# Fitting a nanobody to a ginger dirigent protein

This site on the dirigent protein of Zingiber officinale poses a mixed chemical problem. Aromatic and aliphatic side chains lie among charged groups and polar loops, so a binder must cover greasy surface without stranding polar atoms. All structures and binding effects described here come from prediction, not laboratory measurement.

Target sequence: MAYYCSFKPLLLFLFFLIATTQGIDSITTHLHFFLHENYNSPNATSITVINSTTSNPGDFGSIGIFDDEIREGSSVDSKLIGRAQGIAPGVSLRQTTWLVLLNFVFTEGEYNGSSLTVVGRATLEGTSERSIIGGTGKFRMARGYTINTFLIRGGPAVHLIAEYDAYIVH

Starting nanobody: QVQLQESGGGLVQPGGSLRLSCAASGSISSFYGVGWYRQVPGKERELVATIAWYGQAAFADSARGRFTISRGNAKNTVYLQMNNLKPEDTAVYYCWSLENTPDGTQTWGQGTQVTVSS

Structure prediction before any mutation:
Amino acid sequence: MAYYCSFKPLLLFLFFLIATTQGIDSITTHLHFFLHENYNSPNATSITVINSTTSNPGDFGSIGIFDDEIREGSSVDSKLIGRAQGIAPGVSLRQTTWLVLLNFVFTEGEYNGSSLTVVGRATLEGTSERSIIGGTGKFRMARGYTINTFLIRGGPAVHLIAEYDAYIVH
Amino acid sequence: QVQLQESGGGLVQPGGSLRLSCAASGSISSFYGVGWYRQVPGKERELVATIAWYGQAAFADSARGRFTISRGNAKNTVYLQMNNLKPEDTAVYYCWSLENTPDGTQTWGQGTQVTVSS
């Protein structure tokens, strides 16, 4: 069995290499969810706490905070699965640009007790990309990005829905 | 307290463009939101485009990809650029803002007519 003897060392090496590659390879996860942002007093989930004192169009020096519901769908009756909590200072002297810093904190399902940390820009575009710079629990050491689009729920009330796709390597 | 005045409405052919302007009597950068509603006679007003207080724009499905929203160099002006206009876009367009206070109230402009027909 000459082939058997010479082939075994190569097969063990390839198995080790495959196993170590799989042990190094990150898990790629895609999440799709909706933030529900309410601007209506007294139940507002998003408020400005420091007003800008400048006249520039970017609201430089303003700071707001938010604590939005994360739901599986855009309907107000959709299953609640977490909260998006963060801050957004106005950071541009010349343009309408905010820095968004938030955590997605999951309270239901597979990722209950885990969080993602996201940082990036908000501008006058309807779609934004932001970086996933970390996480906790099942998302420890996470990296990736989010794409979000704001949707207007119909009707007379001001309800904004942020549709998110998160692409996570963890 | 803040007063809003729209301009830039008019008659345009399908596929055309219009730019609506909204001038405020004071700074609008301190509001939770600023934007544009429209109303077709016999229907409720609908929010078409807004800038959230943290700067990201939101659009109704009917406007997404065709409309853009911006602020002027000063904090007191908001623009709605409307491209590829359709007959269904015919409405009175209202500038709108929501005051950034716990008891914040909505502020409305007088409206500007947009008519899209051949």
């Amino acid at each position: 069995m000459a082939y058997y003897c010479s082939f075994k060392p190569l097969l063990l090496f390839l198995f080790f290499l495959i196993a170590t590659t799989q042990g190094i390879d990150s898990i790629t996860t895609h999440l799709h969810f909706f933030l529900h942002e309410n601007y209506n007093s007294p139940n507002a989930t998003s408020i400005t706490v420091i007003n800008s004192t400048t006249s520039n169009p970017g609201d430089f020096g303003s700071i707001g905070i938010f604590d939005d519901e994360i739901r599986e769908g855009s309907s107000v009756d959709s299953k609640l699965i977490g909260r998006a909590q963060g801050i957004a200072p106005g950071v541009s002297l010349r343009q309408t640009t905010w820095l968004v810093l938030l955590n997605f904190v999951f309270t239901e399902g597979e990722y209950n007790g885990s969080s993602l940390t996201v940082v990036g820009r908000a501008t006058l575009e309807g779609t934004s990309e932001r970086s996933i710079i970390g996480g906790t629990g099942k998302f420890r050491m996470a990296r990736g990005y989010t794409i979000n689009t704001f949707l207007i729920r119909g009707g007379p009330a001001v309800h904004l829905i942020a549709e998110y796709d998160a692409y996570i390597v963890h | 307290q803040v007063q809003l005045q729209e301009s830039g409405g008019g008659l345009v052919q399908p596929g055309g463009s219009l730019r609506l302007s909204c001038a405020a009597s004071g700074s609008i950068s301190s509001f939770y939101g600023v934007g544009w509603y429209r109303q077709v006679p016999g229907k409720e007003r609908e929010l078409v485009a807004t800038i959230a207080w943290y700067g990201q724009a939101a659009f109704a499905d009917s406007a997404r990809g065709r409309f853009t929203i911006s602020r002027g160099n000063a904090k007191n002006t908001v623009y709605l650029q409307m491209n590829n206009l359709k007959p269904e876009d015919t409405a009175v367009y209202y500038c709108w803002s929501l005051e950034n206070t716990p008891d914040g109230t909505q502020t409305w402009g007088q409206g500007t007519q947009v008519t899209v027909s051949s």

Numbering is sequential along each chain, not by an antibody scheme. Initially, CDR2 supplies much of the interface, with binder Trp53 against target Phe66 and binder Tyr54 beside target Glu37 and Trp98. Each variant is built on the working design, meaning the best so far, and compared with it.

## Y32R and A52V

Binder Tyr32, in CDR1, has no stable partner, while Ala52 in CDR2 rests against target Phe150. With both edits the modelled interaction gets stronger, and this becomes the working design.

Arg32 lies along target Tyr39 and hydrogen-bonds to its backbone, and Val52 reaches the same tyrosine. Binder Phe59 also gains a backbone hydrogen bond with target Ile152. Better enclosure of Tyr39 probably helps, though the edits cannot be credited separately.

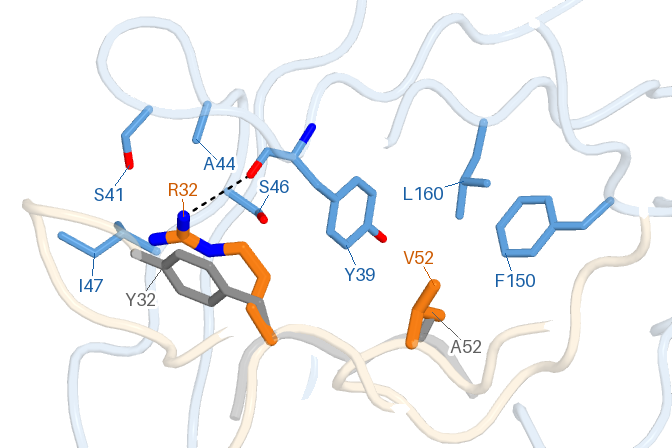
Y32R and A52V near target Tyr39 and Phe150, with old side chains gray, new ones orange and target residues blue. Here and below, any dashes link polar atoms that lie close in one sampled model; the text goes by what most predictions agree on, which may be fewer bonds.

## Q56E

In CDR2, binder Gln56 hydrogen-bonds to target Thr123, Gly126, Ser128, Arg130 and Asn148. Glutamate leaves the modelled interaction essentially unchanged and is not kept.

Glu56 forms a salt bridge with target Arg130 and retains the Ser128 bond, but the other hydrogen bonds disappear. The charge pair may simply offset those losses.

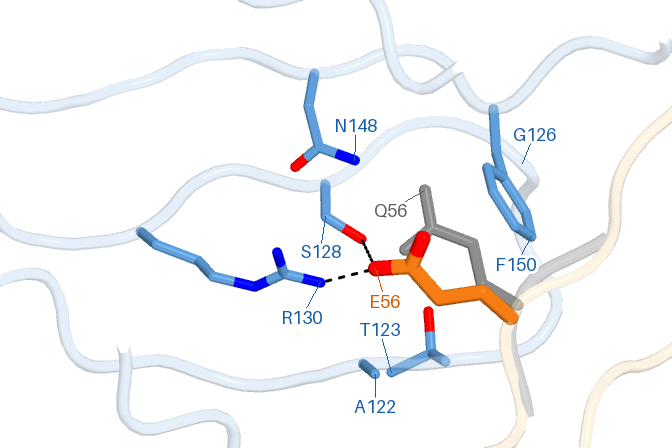
Q56E beside target Ser128, Arg130 and Asn148.

## G33I and L98I

Binder Gly33 in CDR1 makes no lasting contact, and Leu98 in CDR3 touches target Tyr39. The modelled interaction gets stronger, so both isoleucines carry forward.

Ile33 spans target Tyr39 and Leu160, while Ile98 stays on Tyr39. Filling the space beside the glycine is a plausible explanation, although position 98 could also contribute.

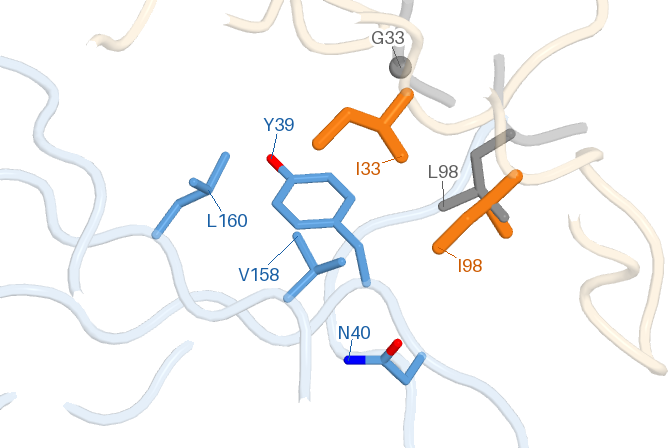
G33I and L98I with target Tyr39, Val158 and Leu160.

## I33V and G104P

Binder Ile33 contacts target Tyr39 and Leu160, and the backbone of Gly104 in CDR3 hydrogen-bonds to target Ser41. This pair makes the modelled interaction weaker and is dropped.

Val33 no longer reaches Leu160. Pro104 touches Ser41 without the hydrogen bond, and binder Arg32 loses its own bond to that serine. Either the shorter side chain or the disturbed polar contacts could be responsible.

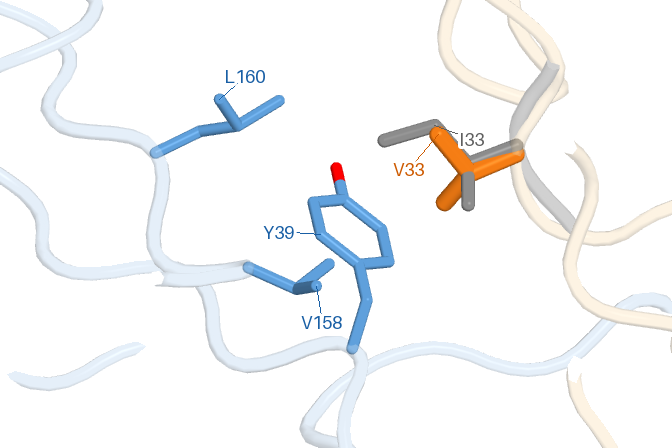
I33V near target Tyr39 and Leu160.

## S30N

Binder Ser30, in CDR1, only grazes target Asn51. With asparagine here the modelled interaction gets stronger, and the edit joins the working design.

Asn30 makes similarly marginal contact with Asn51, so the contacts do not explain the gain.

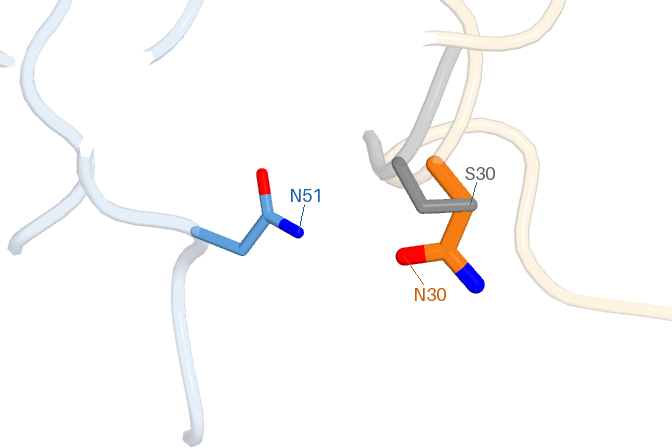
S30N next to target Asn51.

## N100L and P102K

In CDR3, binder Asn100 hydrogen-bonds to the backbone of target Thr48, and the Pro102 backbone bonds to target Ser41. The modelled interaction becomes much weaker, and neither edit is kept.

Lys102 preserves the backbone bond, but Leu100 leaves Thr48 for target Tyr39, while binder Arg32 loses its hold on Tyr39 and Ser41. Leucine may both remove a polar anchor and crowd the arginine.

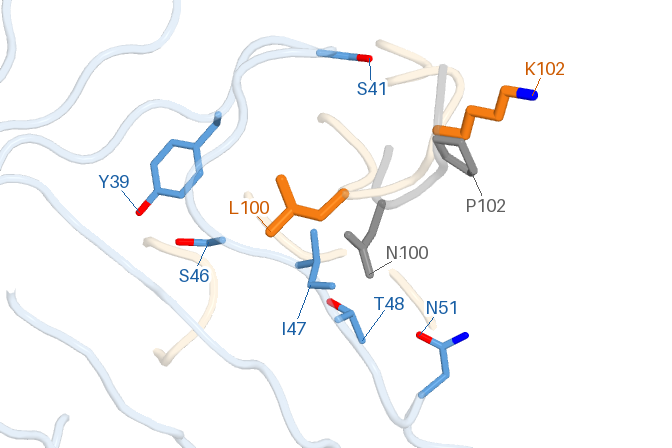
N100L and P102K with target Tyr39, Ser41 and Thr48.

## I33V and G55E

Binder Ile33 sits against target Tyr39, while Gly55 in CDR2 lightly brushes target Trp98, Ala122 and their neighbours. The result is a much weaker modelled interaction, so the working design stands.

Val33 still touches Tyr39, but Glu55 lands close to target Glu37 and Asp68. Repulsion between carboxylates is a likely cost, though the valine may share the blame.

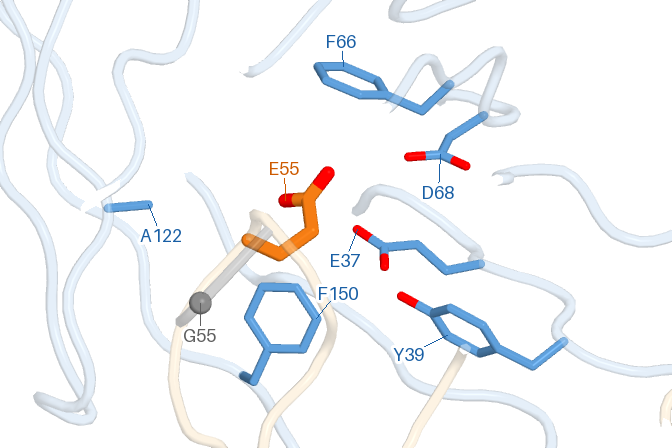
G55E near target Glu37 and Asp68, with the old binder superimposed on the new pose.

## R32K and Y54F

Binder Arg32 hydrogen-bonds to target Ser41 and the Tyr39 backbone, and binder Tyr54 bonds to target Glu37. Together these edits make the modelled interaction much weaker, and both are discarded.

Lys32 merely skims target Ala44. Phe54 lies among target Ala88, Trp98, Ala122 and Phe150 but has no hydroxyl for Glu37. Preserving charge and aromaticity apparently cannot compensate for the lost hydrogen bonds.

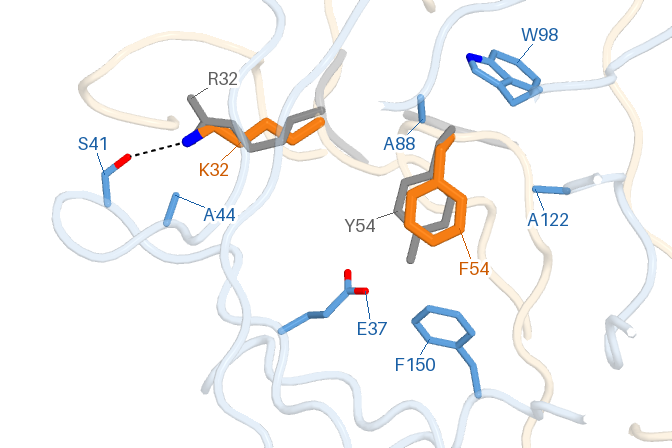
R32K and Y54F with target Glu37, Ser41, Ala44 and Trp98.

## A57S and A58Y

In CDR2, binder Ala57 pairs its backbone with target Thr123 and touches Leu124, while binder Ala58 nestles against target Phe150, Leu151 and Ile152. The modelled interaction gets much weaker, so the alanines stay.

The pose shifts. Tyr58 reaches target Arg153 and Leu160, Ser57 has no steady partner, and binder Trp53 loses target Phe66. The large ring may be levering CDR2 out of place.

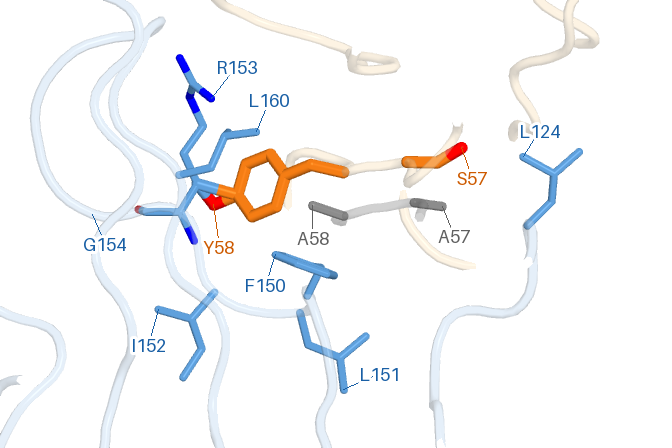
A57S and A58Y near target Leu124, Ile152 and Arg153.

## I33R and T50S

Binder Ile33 leans on target Tyr39, and Thr50 in CDR2 meets target Ile152 and Leu160. This variant is set aside because its modelled interaction is much weaker.

Arg33 keeps Tyr39 and bonds to the backbone of target Ala157, but Ser50 disengages and binder Arg32 loses target Ser41 and Ile47. The missing methyl group, the long arginine or both could account for the loss.

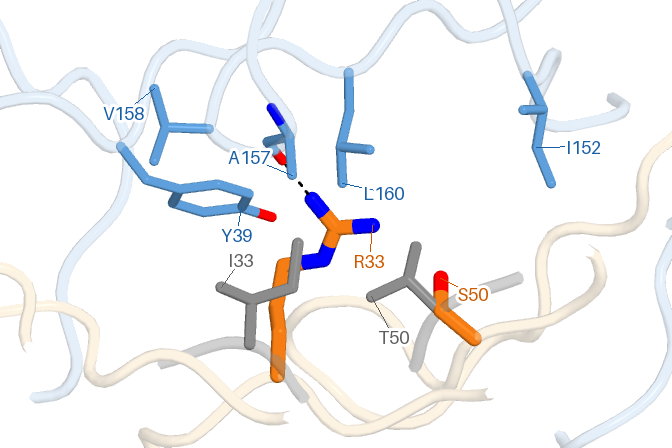
I33R and T50S with target Tyr39, Ile152, Ala157 and Leu160.

## Y54T

Binder Tyr54 lays its ring against target Trp98 while hydrogen-bonding to target Glu37. Threonine alone makes the modelled interaction much weaker and is not adopted.

The binder can no longer be placed reliably, so there are no new contacts to interpret. Threonine is presumably too short to reproduce either the ring's contact or the hydroxyl's reach.

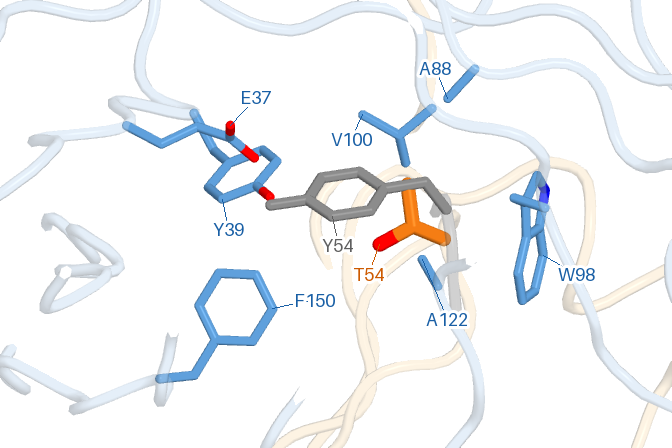
Y54T with target Glu37, Trp98 and Phe150.

## A57G and A58L

Binder Ala57 contacts target Thr123 and Leu124, and binder Ala58 faces the target strand from Phe150 to Ile152. The modelled interaction turns much weaker, leaving the working design as it was.

Leu58 finds hydrophobic partners, but Gly57 scarcely reaches Leu124, and binder Phe59 loses its backbone bond with Ile152. Bulk at 58 may hold the backbones apart, and glycine may loosen the loop.

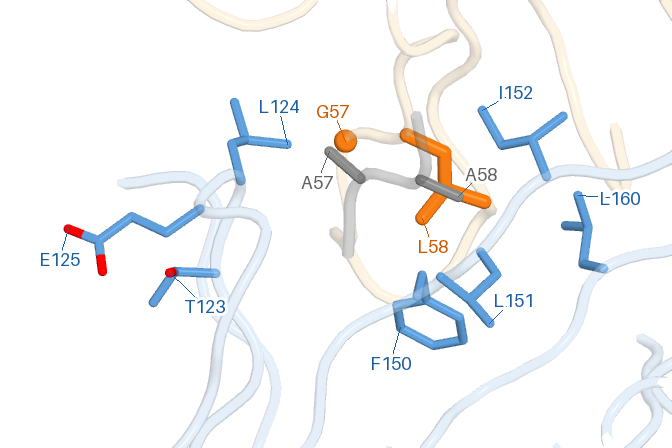
A57G and A58L beside target Leu124, Phe150 and Ile152.

## V52P

Binder Val52 touches target Tyr39 and Phe150. With proline the modelled interaction stays about level, and valine is retained.

Pro52 keeps both partners and adds target Leu160, but hydrogen bonds from binder Trp53 and Phe59 to the target backbone are lost. These changes may roughly cancel.

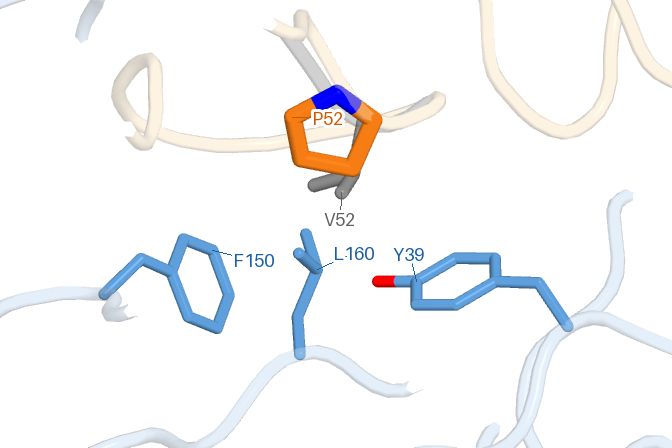
V52P among target Tyr39, Phe150 and Leu160.

## W53I

Binder Trp53 hydrogen-bonds to target Ser46 and fits against Ile47, Gly64, Phe66, Ala88 and Trp98. The edit yields a much weaker modelled interaction and is rejected.

Ile53 reaches only target Ile47 and Thr48. Hydrophobicity alone seems insufficient where the indole offers both a broad face and a hydrogen-bond donor.

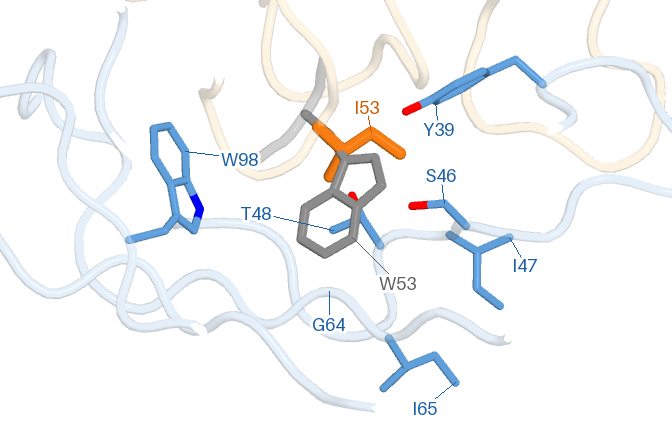
W53I near target Ser46, Ile47, Thr48 and Trp98.

## Q56W and A58W

Binder Gln56 bonds to target Arg130 and Asn148, and both it and binder Ala58 touch target Phe150. With tryptophan at each position, the modelled interaction gets much weaker, and neither carries forward.

No dependable binding arrangement emerges. Overcrowding is a reasonable guess, but there are no contacts to confirm it.

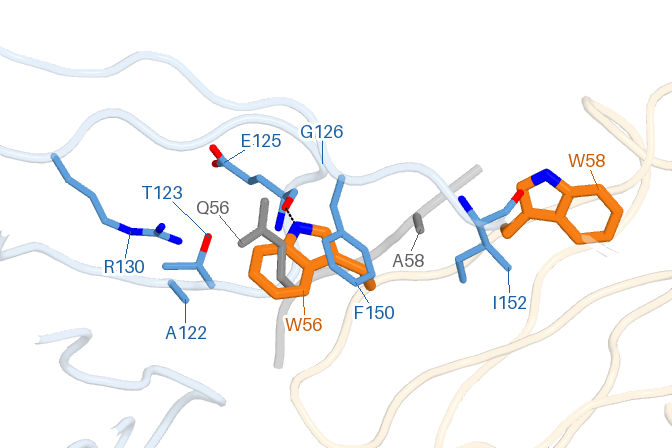
Q56W and A58W with target Arg130, Phe150 and Ile152.

## Y54Q and F59S

Binder Tyr54 engages target Glu37 and Trp98, while Phe59 in CDR2 pairs backbone to backbone with target Ile152. A much weaker modelled interaction rules this variant out.

Gln54 keeps Trp98 but misses Glu37, and Ser59 hardly meets Ile152. Binder Trp53 also loses contacts, suggesting that the disturbance spreads through CDR2.

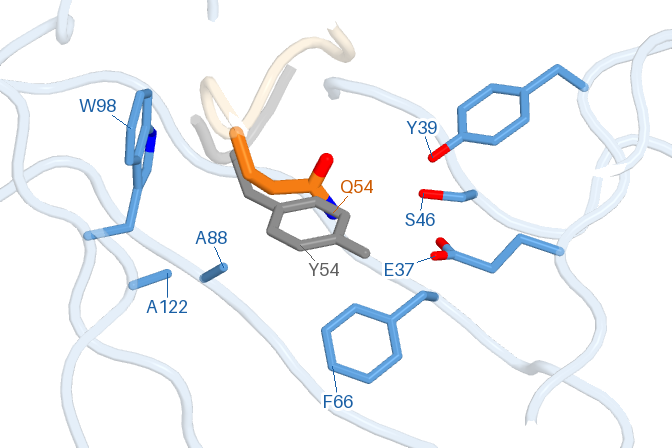
Y54Q near target Glu37, Phe66 and Trp98.

## T50S and Y54F

Binder Thr50 lies against target Ile152 and Leu160, and binder Tyr54 hydrogen-bonds to target Glu37. Removing a methyl from one and a hydroxyl from the other makes the modelled interaction much weaker, so neither edit stays.

Ser50 retains only faint contact. Phe54 sits against target Trp98, Ala122 and Phe150 without the Glu37 bond. Both Y54F variants point to a role for the hydroxyl, although neither isolates it.

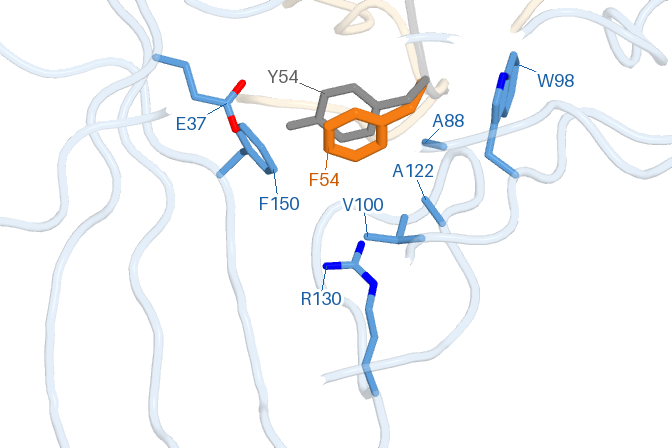
Y54F with target Glu37, Trp98, Ala122 and Phe150.

## T50V and Q56E

Binder Thr50 contacts target Ile152 and Leu160, while binder Gln56 bonds to target Arg130 and Asn148. Here the modelled interaction gets stronger, and both edits are kept.

Val50 rests on Ile152, and binder Val52 gains Leu160. Glu56 touches target Ala122 and Phe150, with no salt bridge this time. Valine has threonine's branched shape without its hydroxyl, which plausibly suits these greasy neighbours. Q56E alone made little difference, hinting that valine matters more, but that was in an earlier background.

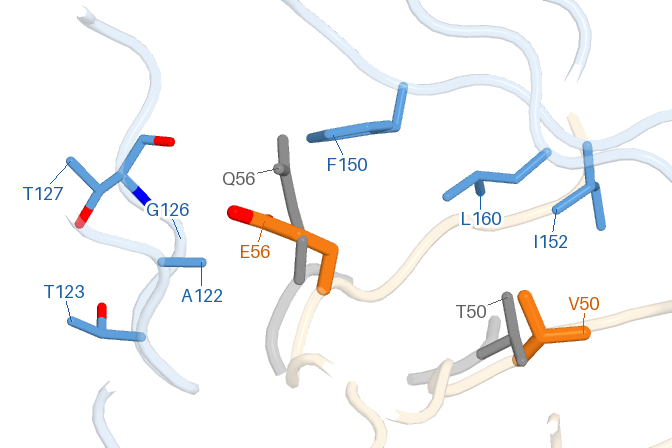
T50V and Q56E beside target Ala122, Phe150 and Ile152.

## The final design: S30N, Y32R, G33I, T50V, A52V, Q56E and L98I

This last variant is the best overall. Its modelled interaction is much stronger than that of the starting nanobody, and its interface is predicted with confidence.

Final sequence: QVQLQESGGGLVQPGGSLRLSCAASGSISNFRIVGWYRQVPGKERELVAVIVWYGEAAFADSARGRFTISRGNAKNTVYLQMNNLKPEDTAVYYCWSIENTPDGTQTWGQGTQVTVSS

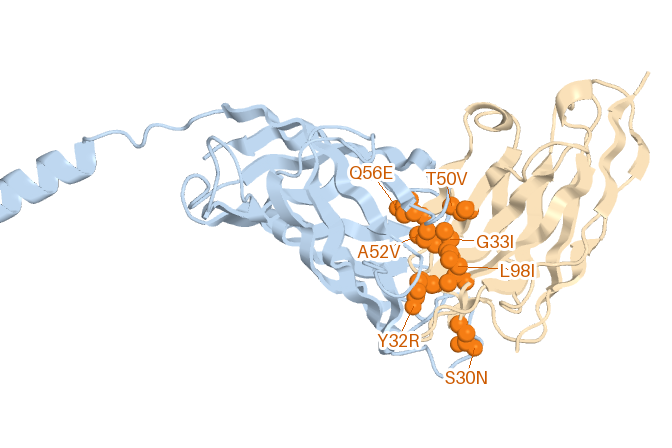
The final complex, with the target pale blue, the binder pale orange and side chains that differ from the start as orange spheres.

## What this target wants

The predictions favor an aromatic pair at the centre of CDR2. Binder Trp53 covers the surface around target Phe66 and bonds to Ser46, while binder Tyr54 joins target Trp98 and Glu37. Single edits support both residues, and every variant that replaces either has a much weaker modelled interaction.

Around target Tyr39, the favored arrangement is a hydrophobic collar of binder Ile33, Val52 and Ile98, with Arg32 adding hydrogen bonds to the target loop. Binder Val50 suits target Ile152. These residues arrived in paired edits, so their individual shares remain uncertain. Proline is tolerated at binder position 52, as is either glutamine or glutamate at 56.

At the rim, the preferred model is polar. Binder Asn30, favored on its own, ends up hydrogen-bonded to target Asn51, and binder Asn100 bonds to the target Thr48 backbone. Framework Arg71 and Lys75 form salt bridges with target Asp59, though no edit tests them.

On the evidence of paired edits, the predictions favor keeping binder Gly55, Ala57 and Ala58 small, and avoiding an acid near target Glu37 and Asp68, bulk at binder position 58 or serine at 50. Extra contacts bring no predicted benefit when they come with the loss of the Tyr54 bond to target Glu37 or pull binder Trp53 off target Phe66.